Side-chain replacements in a minibinder against bacterial methionine–tRNA ligase

The starting design was a 66-residue minibinder, modeled with its first strand and two loops against a surface of bacterial methionine–tRNA ligase made mostly of loops and strands.

Target sequence: MFDSLKSLDADKKASKTSEAAPAAAEKVAEKVDFSNVKIEPIFEEMVDFDTFAKSDFRAVKILACEAVPKSKKLLKFTLDDGERKDRVILSGIHEYYEPEELVGKTAIAIVNLPPRKMMGIDSEGMLISAVHEEDGHEGLNLLMVNDRIPAGAKLY

Starting binder: QYVEFWDGDTSYVVFRDKNGNYRFVASENLKLPPPESGKPIEPKDMTPKQRAIYEKLLKELKELEQ

A model of the two together, with the target as the first chain:
Amino acid sequence: MFDSLKSLDADKKASKTSEAAPAAAEKVAEKVDFSNVKIEPIFEEMVDFDTFAKSDFRAVKILACEAVPKSKKLLKFTLDDGERKDRVILSGIHEYYEPEELVGKTAIAIVNLPPRKMMGIDSEGMLISAVHEEDGHEGLNLLMVNDRIPAGAKLY
Amino acid sequence: QYVEFWDGDTSYVVFRDKNGNYRFVASENLKLPPPESGKPIEPKDMTPKQRAIYEKLLKELKELEQ
């Protein structure tokens, strides 16, 4: 009826598990309704690993962000890429973000695209966003990561 | 291997595809992959404005190919 051995197993279970991670994950999942979301089809043509590995993705720090003159959609980002603090990337996400909410954030960029001149400004790469459709409208989220991640950290 | 013209937030691109055909793409999606990845506008579907842009860019691309 009274067995002290049972409490040791229960205490070890309670003391080492579960209190933070599972509860946080459940709360995030419960708050978002995805039922009206459409995504682009997955399963494009297969690529080999060497081709995939040629893309150079890095964490970058957003040092400055401003609207581009004569554009309603373009934001100009000045980035710390871990080697330089003057990398410029243009991104058409102004409809989703105001500059002041982005400055100081850490984002993801592909840094080895050929430069592209857009509206007279050289853009050196692309910031990565997740795009979906919801109720016939485009949804976009710029991928932002933990600010403890240093500029230039490479993604694998 | 392409030429590009910006009219506000619309990018117009002309390029020569792998079969040697000249293609015309218009896009307002400014978070995009390479300009050549869009859906081409067929000649019969071009507006007069688009045709004028196409002919200008086509001339420019042909000059670069020389």

On that strand, E4 formed a salt bridge with target R116, and W6 lay against target M118 and M119. Binder D9 and E28 engaged the target's S71–K73 loop, binder L30 made a backbone-to-backbone hydrogen bond with target G92, and binder K31 paired with target E138. All structures and outcomes were computed, and none was measured in a laboratory. Each design was compared with the template, the best binder up to that point.

The first design, E4L, replaced the glutamate paired with target R116. The predicted verdict was an impaired binder. No reliable pose emerged, but leucine cannot form a salt bridge, which may explain the loss.

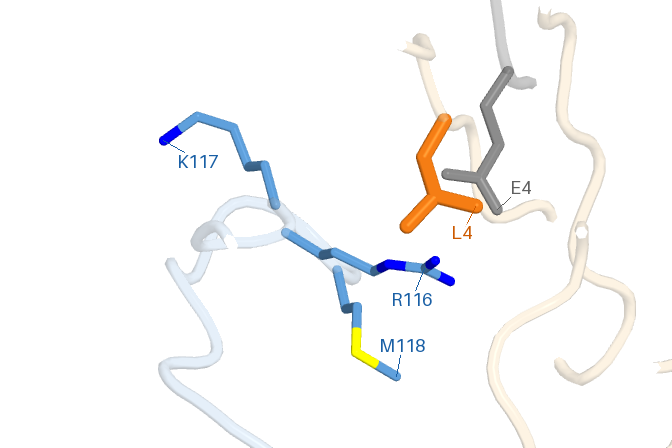
E4L is shown near target R116, K117 and M118, with the old side chain gray, the new one orange and target residues blue. The close-ups each come from a single predicted structure, whose polar contacts are dashed; only those that persist from model to model count as bonds in the text.

P33G replaced a loop proline that grazed target R116 and M126. When it was modeled, the complex was essentially unaffected, and the template was retained. Glycine kept the same marginal contacts, suggesting that the ring contributed little here.

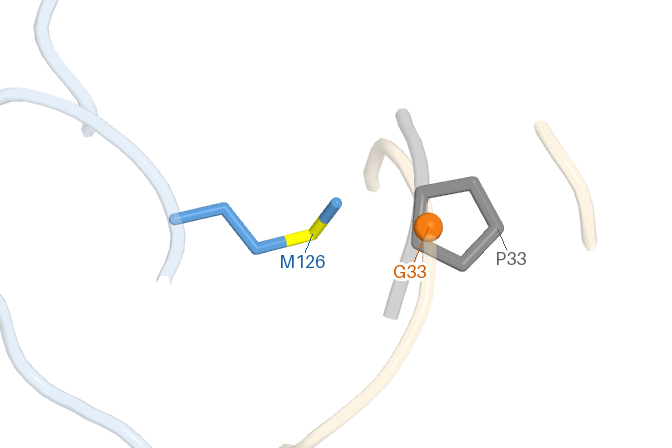
P33G is shown beside target M126.

D9A and K31R together replaced the aspartate hydrogen-bonded to target S71 and the K72 backbone, and the lysine touching target V131, E138 and L140. Their predicted effect was to weaken binding. The pose was uncertain, and neither replacement could be singled out, although alanine lacks aspartate's hydrogen-bonding group.

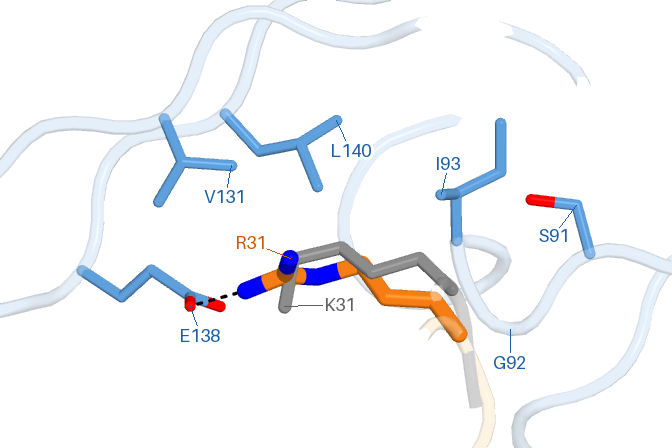
K31R is shown with target V131, E138 and L140.

K31R was next combined with S11A, at a second-strand serine that only brushed target R116. Predicted binding showed a gain over the template. Arginine kept the E138 salt bridge and L140 contact and reached target G92 and I93 in place of V131, while binder E28 lost its salt bridge to target K73. The broader arginine tip may fit this patch better, but its contribution was not isolated. Both replacements were carried forward.

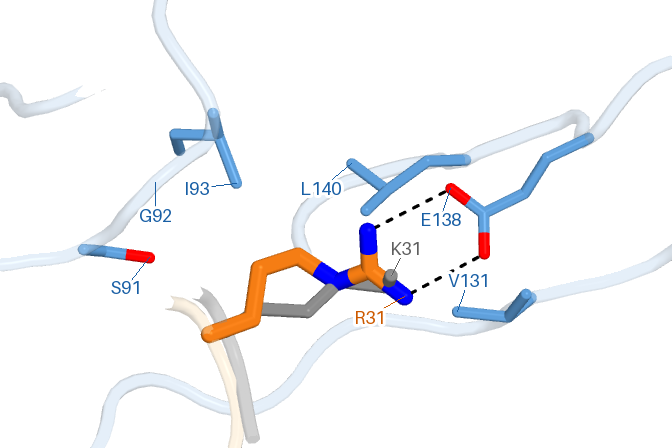
K31R is shown with target G92, I93, E138 and L140.

W6I and D9I replaced the tryptophan on target M118 and M119 and the aspartate at the target's S71–K73 loop. This variant was predicted to bind far worse. It could not be placed reliably, plausibly because a broad ring and a polar anchor were removed together.

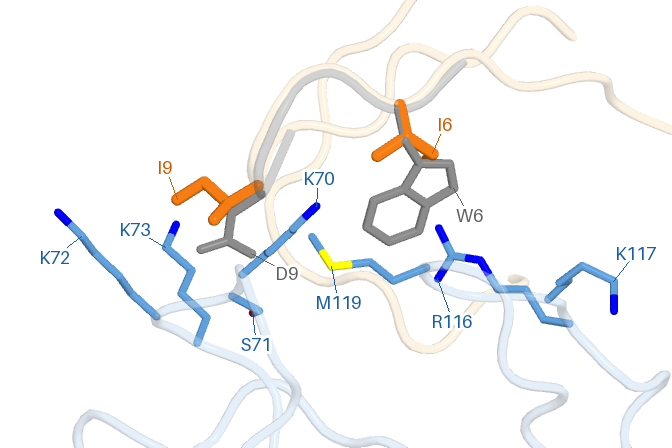
W6I and D9I are overlaid on the earlier pose near target S71, K72, K73 and M119.

R31P replaced the arginine that paired with target E138 and rested on G92, I93 and L140. The computed verdict was a poorer binder. No dependable pose was found; proline offers E138 no polar partner and may also distort the loop.

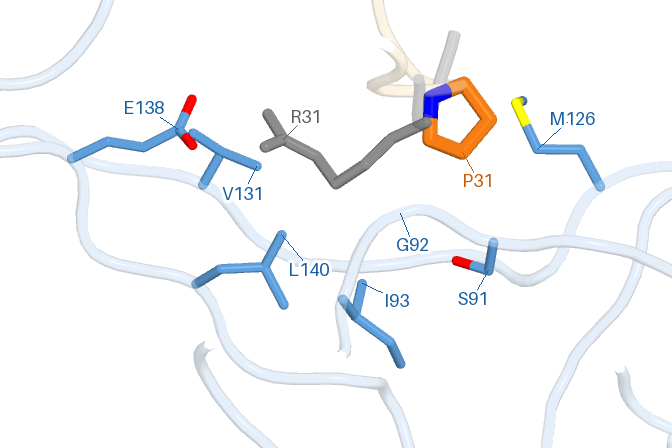
R31P is shown among target G92, I93, E138 and L140.

E4I again altered the glutamate bridging to target R116. Once modeled, the complex was destabilized. Its geometry was unresolved, but the matching results for leucine and isoleucine suggested that a hydrocarbon chain cannot stand in for this charge pair.

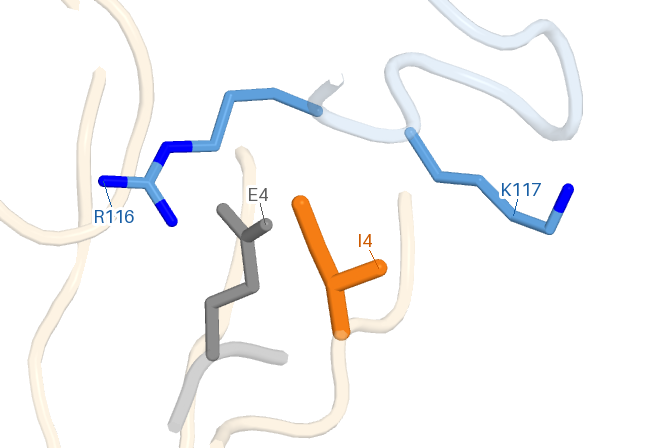
E4I is shown beside target R116 and K117.

Y2Q replaced a loop tyrosine in faint contact with target R116. Its expected effect was weaker binding. Glutamine kept that contact, while binder R31 lost its packing against target G92. These small shifts did not clearly explain the result.

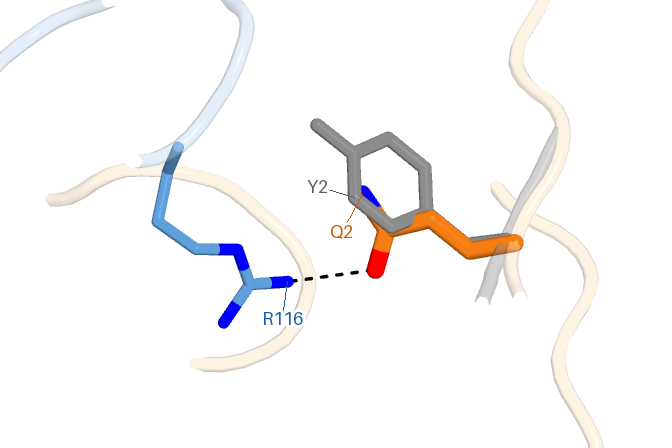
Y2Q is shown near target R116, with the old binder overlaid on the new pose.

P34S replaced a loop proline resting against target R116. Computed binding showed a loss relative to the template. Serine made no lasting contact, and target G92 packed against binder L30 instead of R31. The proline probably supplied both a packing surface and loop rigidity.

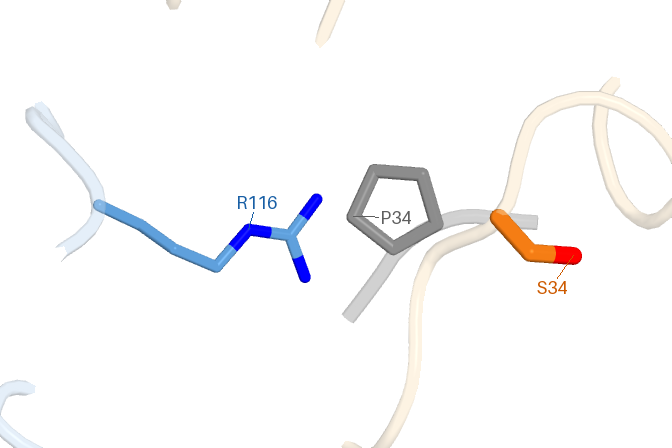
P34S is shown beside target R116.

S27D changed a third-strand serine that had no consistent target contact. The variant probably bound better, according to the prediction. Aspartate formed a salt bridge with target R116, and binder L30 gained contact with target M118. A second acidic partner for R116, alongside binder E4, was the likely benefit. This design became the template.

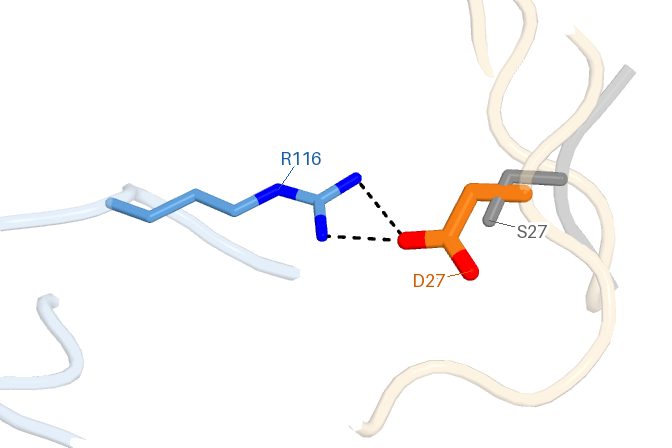
S27D is shown beside target R116.

Y2N and W6I replaced the tyrosine skimming target P115 and R116 and the tryptophan covering target M118 and M119. The modeled verdict was an impaired binder. Asparagine made no stable contact and isoleucine reached only M118, although binder R31 gained a hydrogen bond to the target G92 backbone. Either replacement could have contributed.

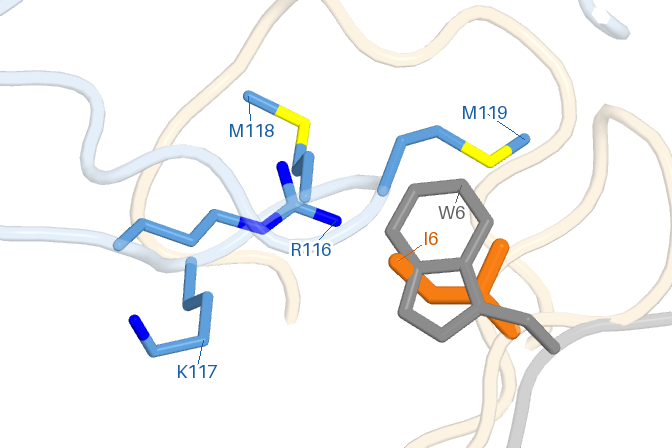
W6I is shown with target M118 and M119.

A11G removed a methyl group that lightly touched target R116. In the model, the complex was greatly destabilized. Glycine had no persistent contact, but so small a loss hardly explained the effect; its flexibility may have loosened the binder's second strand.

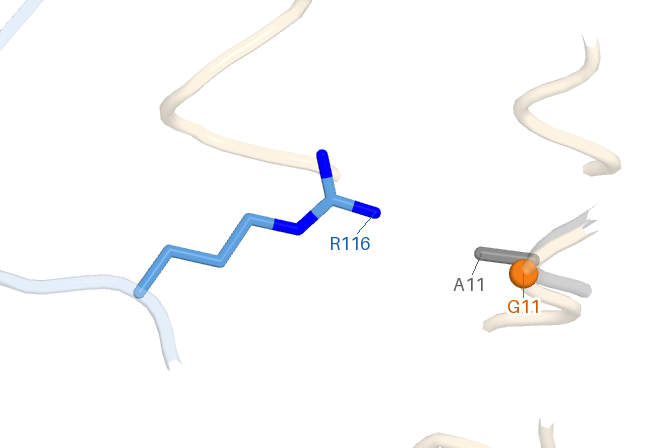
A11G is shown near target R116.

W6I alone then replaced the ring lying on target M118 and M119. Its predicted effect was to weaken binding severely. Isoleucine kept M118 and lost M119, suggesting that a broad side chain is needed to span both methionines. Why the loss had been milder alongside Y2N was unclear.

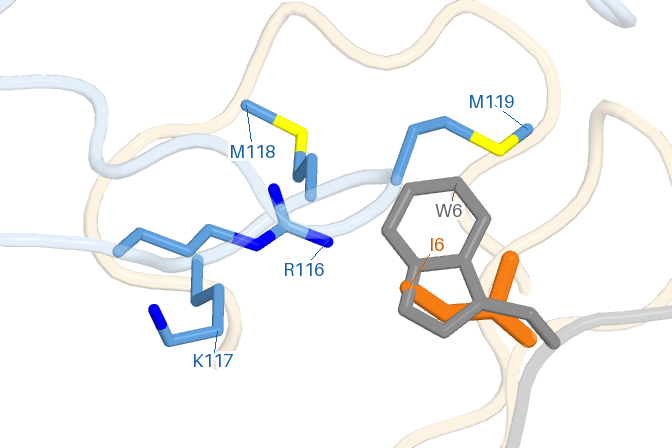
W6I is shown against target R116, K117, M118 and M119.

D9W replaced the aspartate nestled against target S71 and K73 and hydrogen-bonded to S71 and the K72 backbone. Modeled binding showed a large loss against the template. No trustworthy pose resulted; a bulky, neutral ring probably suits this lysine-rich loop poorly.

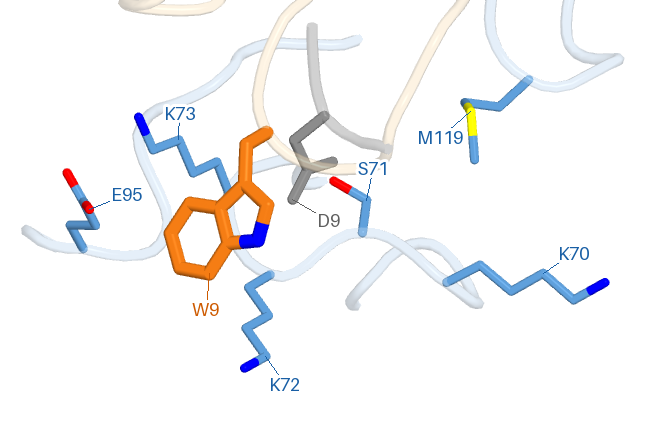
D9W is shown with target K70, S71, K72 and K73.

R31H replaced the arginine contacting target G92, I93, E138 and L140. The variant was expected to bind about equally, and the template kept arginine. Histidine hydrogen-bonded to E138 and lay against L140, while binder L32 gained packing with target M126 and binder L30 lost target M118. A polar link to E138 with some packing may therefore suffice without a salt bridge.

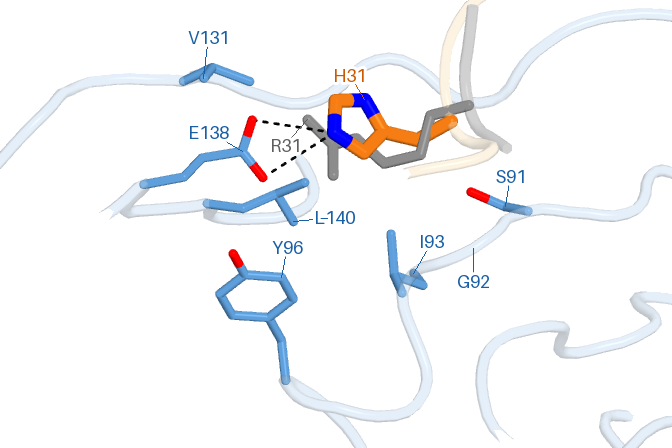
R31H is shown among target G92, I93, E138 and L140.

L32Q replaced a loop leucine that scarcely reached target M126. The predicted verdict was an improved binder. Glutamine settled against M126 and made a backbone hydrogen bond to target R116, while binder P33 lost its M126 contact. The gain may reflect better seating of the loop more than polarity itself. This design became the template.

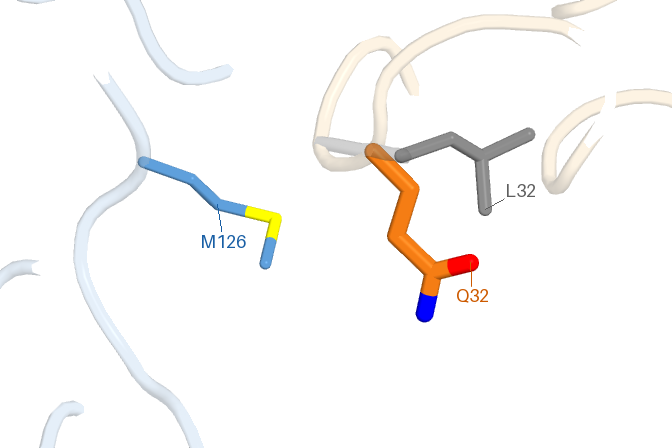
L32Q is shown beside target M126.

Q1S and Q32L replaced the terminal glutamine, which had no regular target contact, and the glutamine engaging target R116 and M126. When the pair was modeled, the complex was destabilized. Serine remained unengaged, leucine only grazed those two residues, and the hydrogen bond disappeared. Binder P33 regained M126, and binder P35 took over from P34 against R116. Given the preceding design, the reversion to leucine was the likelier cause.

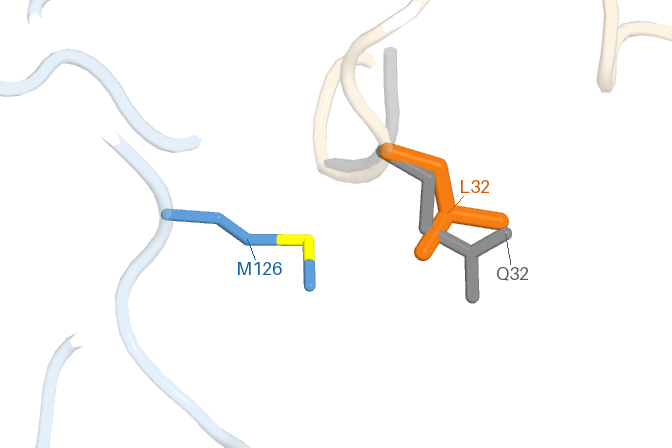
Q32L is shown beside target M126.

D9S shortened and neutralized the side chain held by the target's S71–K73 loop. Its computed effect was to weaken binding greatly. Serine touched target K73 and made a backbone hydrogen bond to it, but the bonds to S71 and K72 were gone. Binder L30 and P33 gained packing with target K73 and M126, respectively, and binder P34 lost target R116. A hydroxyl apparently could not match the carboxylate's reach and charge.

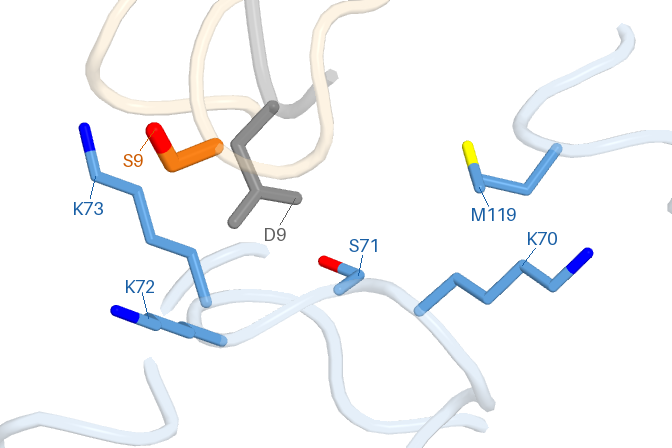
D9S is shown with target S71, K72 and K73.

D9S was also paired with A11D, changing both that aspartate and the alanine bordering target R116. The variant was predicted to bind far worse. Its pose was undetermined. D9S alone could account for a large loss, and a nearby aspartate evidently did not rescue it.

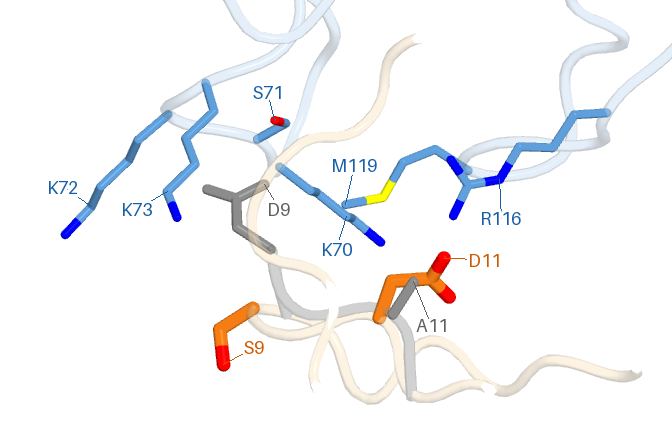
D9S and A11D are overlaid on the earlier pose near target S71, K72, K73 and R116.

The best design overall carried S11A, S27D, K31R and L32Q. It was predicted to bind far better than the starting design, with a confidently modeled interface.

Final binder: QYVEFWDGDTAYVVFRDKNGNYRFVADENLRQPPPESGKPIEPKDMTPKQRAIYEKLLKELKELEQ

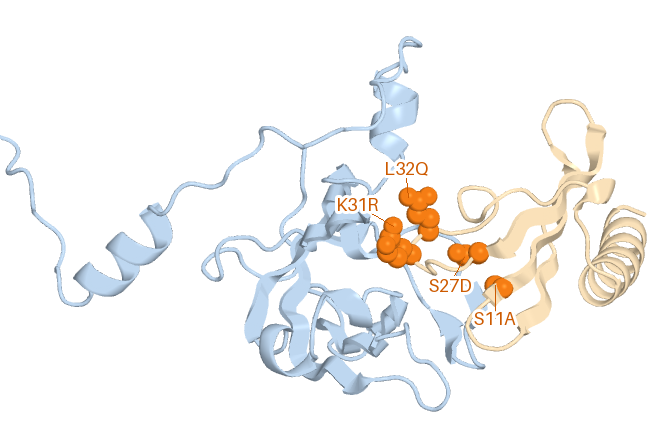
The final complex is shown with the target pale blue, the binder pale orange and side chains differing from the start as orange spheres.

For this target, the predictions favored acidic residues facing its basic patches: binder E4 and D27 at target R116, and binder D9 at the target's S71–K73 loop. They favored a broad aromatic ring at binder position 6 across target M118 and M119, and a residue at 31 able to bond with target E138 while packing against L140, with arginine and histidine about equal. In the same loop, glutamine at 32 and proline at 34 were preferred, while L30, never varied, contacted target L74, G92 and M118. Alanine at 11 was favored over glycine, and tyrosine at 2 over glutamine, despite their sparse contacts. The predictions argued against aliphatic residues at 4, a smaller branched chain at 6, loss of the aspartate at 9 and proline at 31.